# Reading a Nanobody Interface on a Short-Chain Dehydrogenase, One Replacement at a Time

The target is a short-chain dehydrogenase from Actinomycetota.

Target sequence: MQNAVIITGGGSGLGKALAKLLSSKGESVITIDRSGEVDLKADLSTVNGRVEAVQKSLELCPSPKAVVSNAGLSPIHSNPIEILEVNWFGAVHILEHFLSPLSLNAGSSAVAVSSIGAAIGGDPVLEQYLLDRNSDKAIDLVTKLSKASPLDAGIIAYSSCKSALARFVRLNTLKWAEAGVRLNGIAPGKMETPMLDSLLAHPNVSSGIEAMPTGIAKSAPAEEVANVIDFFLNPKSSFVHGQILYVDGGSEALLRPDLI

Starting nanobody, numbered sequentially along the chain: QVQLQESGGGLVQAGGSLRLSCAVSGSLLRFLTVGWYRQAPGKQREFVASILLFIVIYYRDSVKGRFTISRDNAKNTVYLQMNSLKPEDTAVYYCNARGYPDPYDEEEVDYWGQGTQVTVSS

Modelled complex:
């Protein structure tokens, strides 16, 4: 297979919607997820799972057209350590190990799926441990937070990972440009997925989610967010590089009106 | 250095409403849980409400449904909207923030405001 788009988290939500969109346009797609109807089953919470995902993807498509790092666990996932492993360590492993294969394909690109959680922010010490790749200290910090409140630890871990991922995109602008590969991120707001449904059902979280300021509509279908990712993969965005685009109906601008 | 300044207390008749504000200053906390505690004369200080990052909200059972905690990130301010006030709500209300004063080597620390008096007359 040639010029495939590799999508992690392709078994549900945004990843599934994106895979469907791209396939309907005649694109070759390789979906990766721990479960569901996907081309490759892999568990990105482990080092071996990440290695297998990259290896098996490249066996199917040695020169991918694009990589969308979309796999992620919910902020209310029961194990905050797994949030670190999937949402940061798994995500950056996928992006970094596809850089060289992507560089072999002219016009290739990668998209990191962050979140409005990046704008909310998390623990800046945790964020720095993630960027430094100090997994032991990151895990120790989240373990300490979990002893006080597993829910708070999960929310903090999620936002810290998504913020670190957005920073990863920015910090890697030159390195990826030198390899001839565009790297951008998107940060969805309230997107109509099972993840949002579970947040809206949570007794301690639902009122905060409902209170999130929005300008356009309270939420959007995953398909509308997938259209934005498709734009970043398209040659028409060839001068778009190192950018984080909030796809949230205006939420980030309302939270941080003075930040560009 | 984190500083907390409460405002909005006062005298109100039973059934009335007040809105407390807690302005958080002293630069950036590394992350912030902000909460409200209260202390009536002769009683221990008790938890009222807390909010982490807009998202995780907790209430004392006796105020749930009557009080609403919220945060305005642009103003770095946390609010406690108190409706359907009862004489039993009479207390000094303290804002509390938990975070790290120094990102390099400090443990999480509690910061307290000076308190604002809320008096609910019957």
């Amino acid at each position: 297979m040639q010029n495939a788009v590799i999508i992690t988290g392709g078994g549900s939500g945004l990843g599934k919607a994106l895979a469907k969109l791209l396939s309907s346009k005649g694109e070759s797609v390789i979906t990766i997820d721990r479960s569901g109807e996907v081309d490759l089953k892999a568990d990105l919470s482990t080092v071996n799972g990440r290695v297998e995902a990259v290896q098996k993807s490249l066996e199917l498509c040695p020169s991918p057209k694009a990589v969308v790092s979309n796999a992620g666990l919910s902020p209310i996932h029961s194990n905050p350590i797994e949030i670190l492993e999937v949402n940061w360590f798994g995500a950056v492993h996928i992006l970094e190990h596809f850089l060289s294969p992507l560089s072999l394909n002219a016009g290739s690109s990668a998209v990191a799926v962050s979140s409005i959680g990046a704008a909310i922010g998390g623990d800046p010490v945790l964020e720095q441990y993630l960027l430094d790749r100090n997994s032991d200290k990151a895990i120790d910090l989240v373990t300490k937070l979990s002893k006080a409140s597993p829910l708070d630890a999960g929310i903090i871990a999620y936002s810290s990972c998504k913020s670190a991922l957005a920073r990863f995109v920015r910090l890697n602008t030159l390195k990826w440009a030198e390899a001839g590969v565009r790297l951008n991120g998107i940060a969805p707001g309230k997107m109509e997925t099972p993840m949002l449904d579970s947040l809206l059902a949570h007794p301690n979280v639902s009122s905060g989610i409902e209170a999130m300021p929005t300008g356009i509509a309270k939420s959007a279908p995953a398909e509308e967010v997938a259209n934005v990712i498709d734009f970043f993969l398209n040659p028409k965005s060839s001068f778009v590089h190192g950018q984080i685009l909030y796809v949230d109906g205006g939420s980030e601008a309302l939270l941080r009106p003075d930040l560009i | 250095q984190v500083q907390l300044q409460e405002s909005g207390g006062g005298l109100v008749q039973a059934g009335g409403s007040l809105r407390l504000s807690c302005a958080v200053s002293g630069s950036l906390l590394r992350f912030l849980t902000v909460g409200w505690y209260r202390q009536a004369p002769g009683k221990q200080r008790e938890f009222v409400a807390s909010i982490l990052l807009f998202i995780v909200i907790y209430y004392r059972d006796s105020v749930k449904g009557r009080f609403t905690i919220s945060r305005d990130n642009a103003k770095n301010t946390v609010y406690l909207q108190m409706n359907s006030l009862k004489p039993e709500d009479t207390a000094v209300y303290y804002c509390n923030a938990r975070g790290y004063p120094d990102p390099y080597d400090e443990e999480e620390v509690d910061y307290w405001g000076q308190g604002t008096q809320v008096t609910v007359s019957s």

Structures and outcomes alike are computed here, not measured, so experiments could well tell a different story.

## Where CDR1 and CDR2 reach the target

Q: The starting nanobody is the first parent. In it, R30 in CDR1 lies against the target's P124, while Y58 in CDR2 hydrogen-bonds to the target's D152 and packs on its N204. What happens with R30N and Y58L together?

A: This candidate is predicted to weaken binding, so the parent stays. N30 has no lasting contact with the target. L58 still packs on N204 but loses the hydrogen bond to D152, which a purely hydrophobic side chain cannot replace. That loss probably matters, although two new contacts appear elsewhere: the binder's L29 against the target's R256, and its P103 against P124. Because the replacements came as a pair, the drop cannot be assigned to either one.

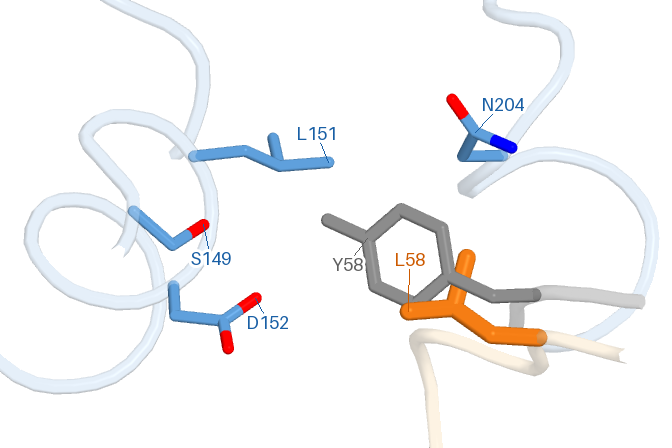
Close-up of Y58L, with the old side chain in gray, the new one in orange and target residues S149, L151, D152 and N204 in blue. Throughout, dashed lines are the polar contacts of just the one model drawn; only those that persist from model to model count as bonds in the text.

## CDR3 beside the target's helix

Q: R98 and D105 both belong to CDR3, and neither holds a steady contact with the target in the parent. What do R98K and D105S do together?

A: The pair is predicted to strengthen binding, and this candidate becomes the new parent. The contacts give little reason why. K98 touches nothing on the target, just like the arginine before it, and S105 only grazes the target's V125. L29 in CDR1 also comes to rest on R256. Swapping arginine for lysine keeps the positive charge, while swapping aspartate for serine removes a negative one, but nothing here shows which replacement helps.

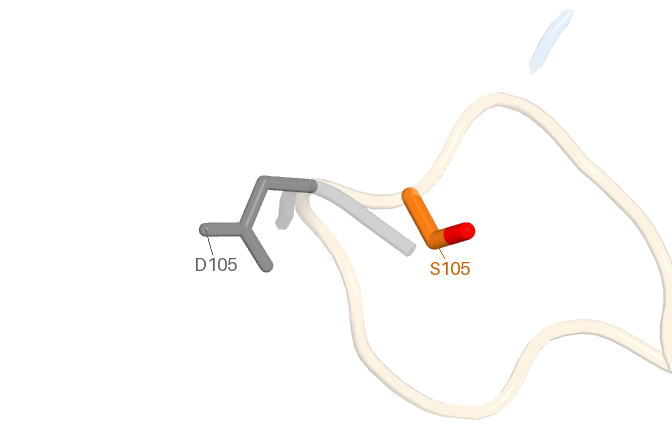
Close-up of D105S, with the old binder laid onto the new pose and no target residue close enough to be drawn.

## The middle of CDR2

Q: L53 sits in the middle of CDR2 and packs on three target isoleucines: I120, I155 and I156. What if L53G removes its side chain?

A: Binding is predicted to weaken sharply, and the parent is kept. G53 has only a marginal contact with I120 and none with I155 or I156. The likely reason is simple: glycine has no side chain to cover this greasy patch. Two contacts outside CDR2 disappear as well, L29 with R256 and Y100 with P124.

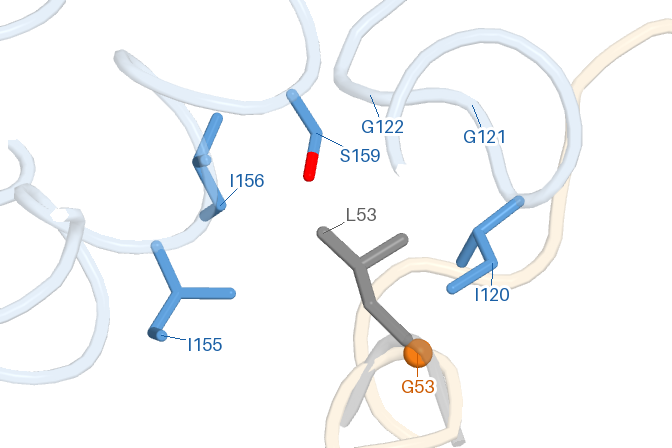
Close-up of L53G, with target residues I120, G121, G122, I155, I156 and S159.

Q: What if position 53 keeps a hydrophobic side chain, through L53M, while CDR3 changes through Y100V? In the parent, Y100 hydrogen-bonds to the target's D123 and packs on D123, P124 and V125.

A: The double replacement is predicted to weaken binding and is not carried forward. M53 still packs on I120, I155 and I156, whereas V100 has no steady contact at all. Valine cannot form the side-chain hydrogen bond to D123, which may explain part of the loss. The whole pose also shifts, costing L29 its contact with R256 and Y58 its packing on D152. With both positions changed, the methionine cannot be judged by itself.

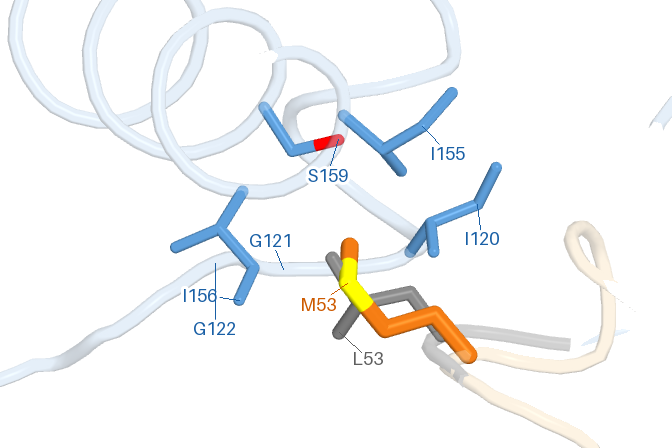
Close-up of L53M, with target residues I120, G121, G122, I155, I156 and S159.

## CDR3 at D123

Q: Y100 touches an acidic residue, the target's D123. What does Y100R do there?

A: Y100R is predicted to strengthen binding, and the candidate takes over as parent. R100 forms a salt bridge with D123 and packs on D123 and V125, though the tyrosine's hydrogen bond to D123 and its packing on P124 are gone. Opposite charges offer a plausible reason: arginine is positive and aspartate is negative.

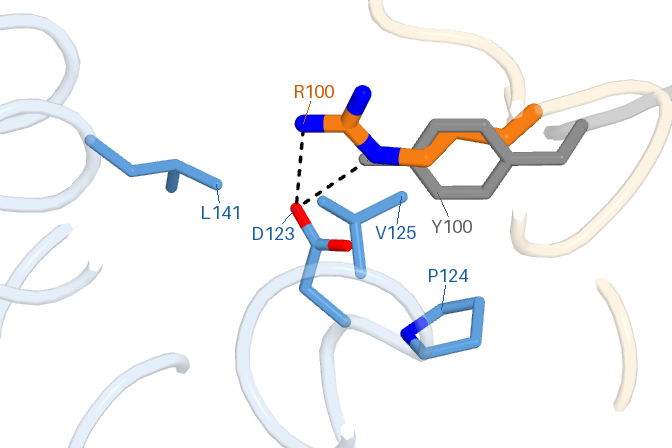
Close-up of Y100R, with target residues D123, P124, V125 and L141.

## Position 53 and its neighbors

Q: In this parent, L53 packs on the target's I120, G122, I155 and I156. What if it becomes slightly smaller, through L53V?

A: Binding is predicted to weaken, so leucine remains. V53 packs only on I155. Nearby, L52 loses its contacts with I155 and I156, while L32 in CDR1 gains one with G122. Valine is still hydrophobic, so the shortfall is more likely one of size than of character.

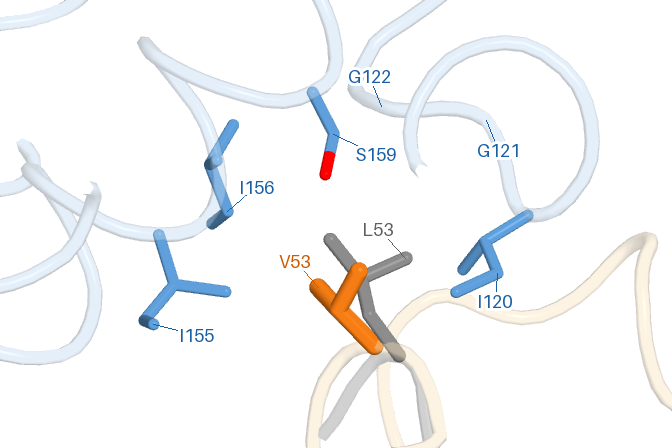
Close-up of L53V, with target residues I120, G121, G122, I155, I156 and S159.

Q: And if the same position becomes larger, aromatic and able to hydrogen-bond, through L53Y?

A: This too is predicted to weaken binding, and the parent does not change. Yet Y53 keeps all four of leucine's contacts, and its side chain adds a hydrogen bond to the backbone of G122. Over in CDR3, the binder's E106 gains packing on the target's Y129 and a salt bridge with K144. The contacts therefore do not explain the result; they show only that a longer list of interactions need not mean a better prediction.

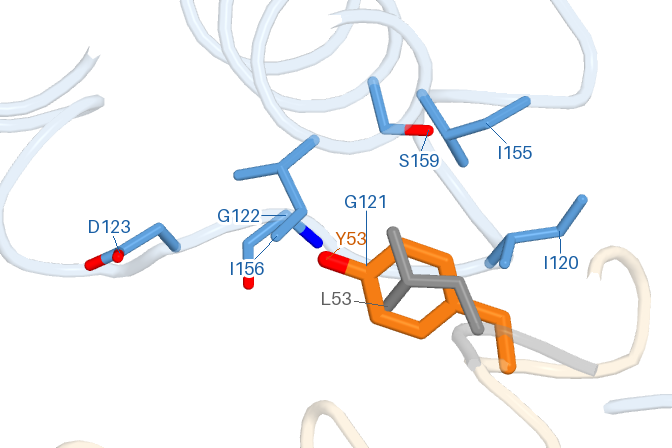
Close-up of L53Y, with target residues I120, G121, G122, D123, I155, I156 and S159.

## The end of CDR3, then the rest of CDR2

Q: Late in CDR3, Y104 lightly touches the target's V125 and E106 lightly touches Y129. What do Y104S and E106W do as a pair?

A: The prediction is a large loss of binding, and the parent stays in place. S104 has no steady contact, and W106 makes only the same faint touch on Y129 that the glutamate did. These small differences hardly account for so large a drop. E106W does remove a negative charge from the neighborhood of the target's K144, which may contribute, but neither replacement was tested alone.

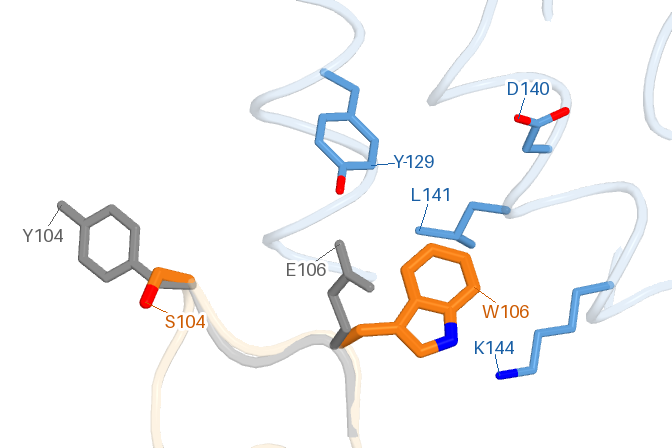
Close-up of E106W and Y104S, with target residues Y129, D140, L141 and K144.

Q: In the parent, Y58 in CDR2 hydrogen-bonds to the target's D152 and packs on both D152 and N204. Can a smaller polar residue do the job, through Y58N?

A: Y58N is predicted to weaken binding, and tyrosine is retained. N58 only brushes N204, and both the hydrogen bond and the packing on D152 are lost. Asparagine is polar, but it is much smaller than tyrosine and has no aromatic ring, so it probably covers too little of this site.

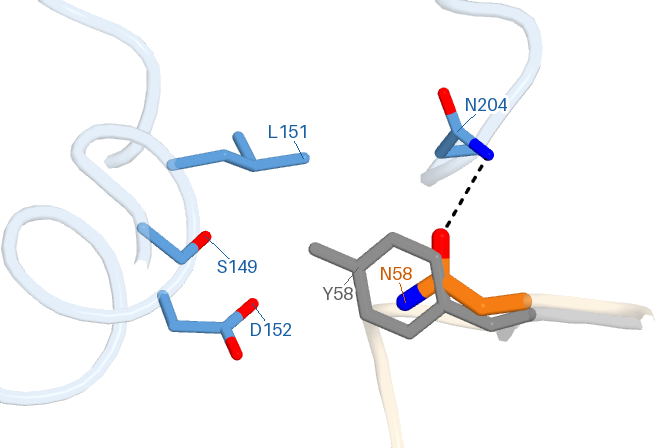
Close-up of Y58N, with target residues S149, L151, D152 and N204.

Q: F54, also in CDR2, packs on the target's I120, M212 and L255. What does F54M change?

A: Binding is predicted to strengthen, and this candidate becomes the parent. M54 packs on exactly the same three residues, so the contacts do not reveal where the gain comes from. They do show that a hydrophobic side chain without an aromatic ring can cover this greasy site.

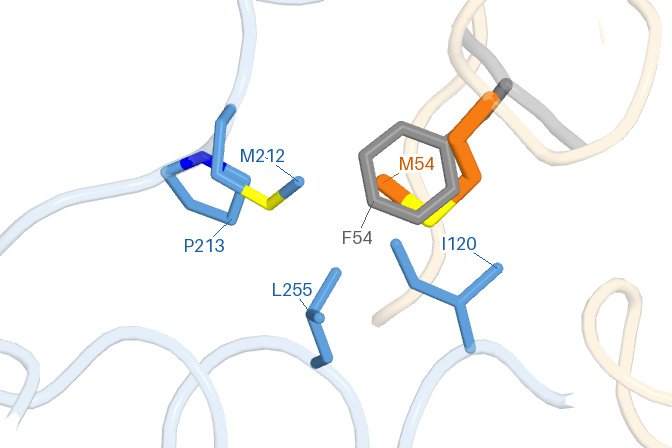
Close-up of F54M, with target residues I120, M212, P213 and L255.

## CDR3 and CDR1 around D123

Q: The parent's R100 forms a salt bridge with the target's D123 and packs on D123, P124 and V125, while P103 packs on P124. What if both change, through R100Y and P103L?

A: The pair is predicted to weaken binding greatly, and it is set aside. Y100 finds no steady contact here, while L103 keeps P124 and adds V125. L29 also loses R256, and L53 loses G122. Losing the charge pairing with D123 is a likely contributor, in line with the earlier Y100R result, but the share owed to P103L is unknown.

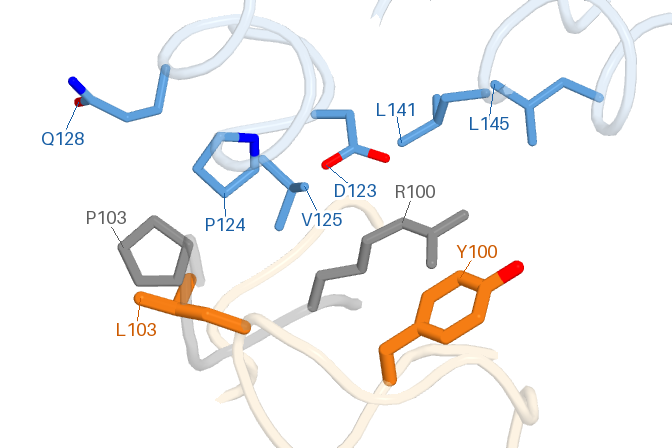
Close-up of R100Y and P103L, with target residues D123, P124, V125, Q128, L141 and L145.

Q: L29 in CDR1 packs on the target's R256. How much does that contact matter if L29G removes the side chain?

A: Predicted binding is about the same, and the parent is kept. G29 has no steady contact, and other changes cut both ways. R100's side chain gains hydrogen bonds to the backbones of I120 and G121, and L32 gains I156 but loses D123. L53 loses G122, and I55 loses V205. The gains may roughly offset the losses.

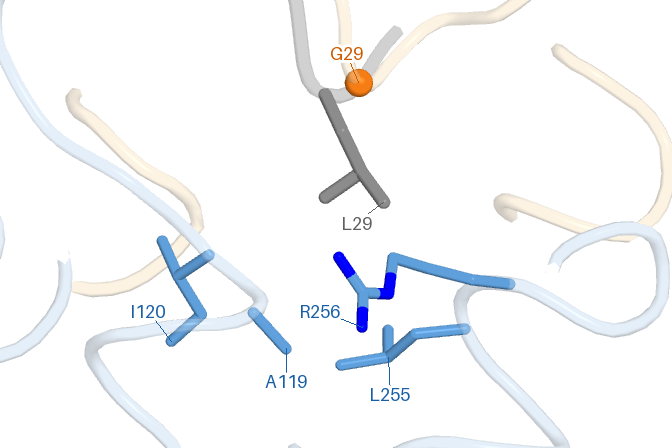
Close-up of L29G, with target residues A119, I120, L255 and R256.

Q: P103 in CDR3 packs on the target's P124. Does another compact hydrophobic residue serve as well, through P103V?

A: It is predicted to weaken binding, so proline stays. V103 only skims P124 and V125. Since both residues are hydrophobic, that property alone does not seem to be enough here.

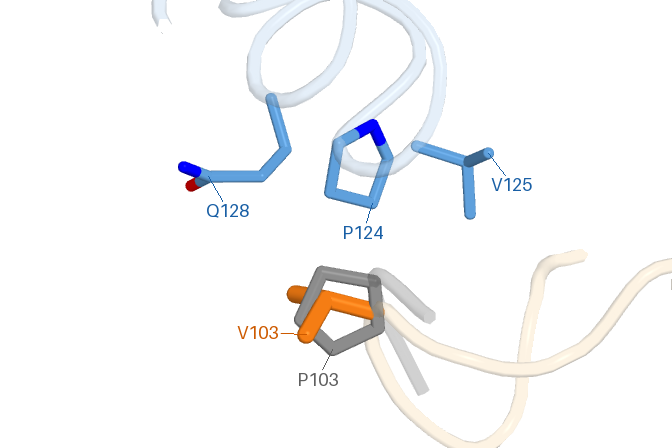
Close-up of P103V, with target residues P124, V125 and Q128.

## CDR2 against the isoleucines

Q: L53 packs on the target's I120, G122, I155 and I156, and V56 packs on L151 and I155. What do L53F and V56N do together?

A: A large weakening of binding is predicted, and the parent remains. The modelled pose is too uncertain for the new contacts of F53 or N56 to be read. Placing polar asparagine where valine met hydrophobic residues may be part of the problem, but the two effects cannot be separated.

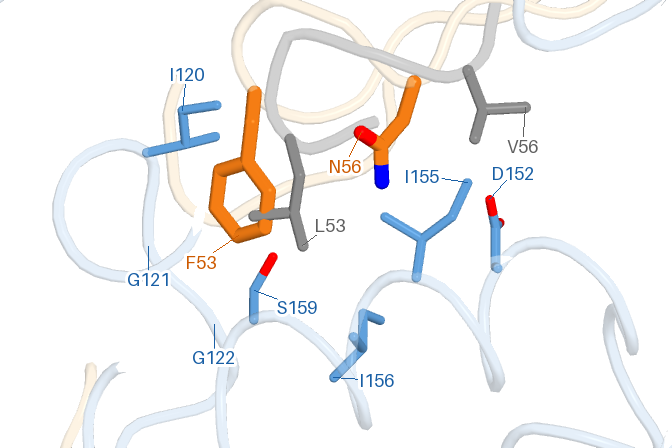
Close-up of L53F and V56N, with target residues I120, G121, G122, D152, I155, I156 and S159.

## The best candidate

The overall best is the parent that carries R98K, D105S, Y100R and F54M. It is predicted to bind far more strongly than the starting nanobody, and its modelled interface is confident.

Final nanobody: QVQLQESGGGLVQAGGSLRLSCAVSGSLLRFLTVGWYRQAPGKQREFVASILLMIVIYYRDSVKGRFTISRDNAKNTVYLQMNSLKPEDTAVYYCNAKGRPDPYSEEEVDYWGQGTQVTVSS

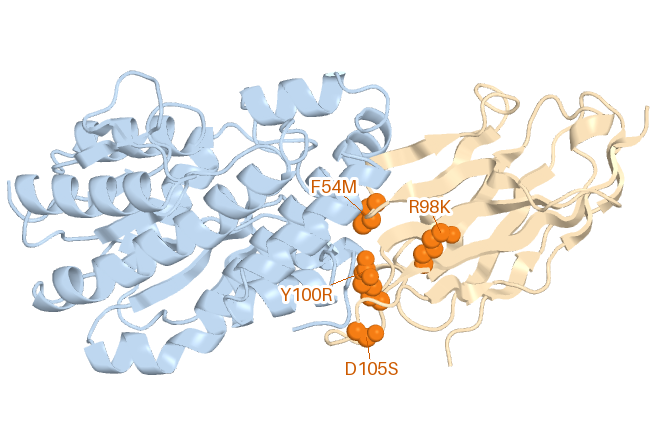
The whole final complex, with the target in pale blue, the binder in pale orange and the side chains that differ from the start as orange spheres.

## What this target wants from a binder

The predictions favor a hydrophobic CDR2 laid across the target's I120, L151, I155 and I156. Leucine is the best choice tried at position 53: glycine, valine and tyrosine each weaken predicted binding alone, while methionine and phenylalanine were tried only in pairs that did worse. Position 54 favors methionine over phenylalanine against I120, M212 and L255. At position 56, valine suits its hydrophobic surroundings, and the case against asparagine rests on a pair.

Position 58 calls for tyrosine, which both packs and hydrogen-bonds at D152 and N204. Asparagine does worse alone, and leucine does worse alongside R30N. Beside it, the backbone of I57 hydrogen-bonds to N204, a contact that no replacement here tests.

In CDR3, position 100 favors a positively charged arginine facing D123, and position 103 favors proline against P124. Y104 and E106 are best kept together, since changing both is costly; in the final model, E106 also forms a salt bridge with K144. R98K and D105S help as a pair, for reasons that remain unclear. L29 appears dispensable.

What to avoid, then, is shrinking the side chain at position 53, giving up the tyrosine at 58, or removing the positive charge that faces D123. It is also unwise to trust added contacts alone, as L53Y shows.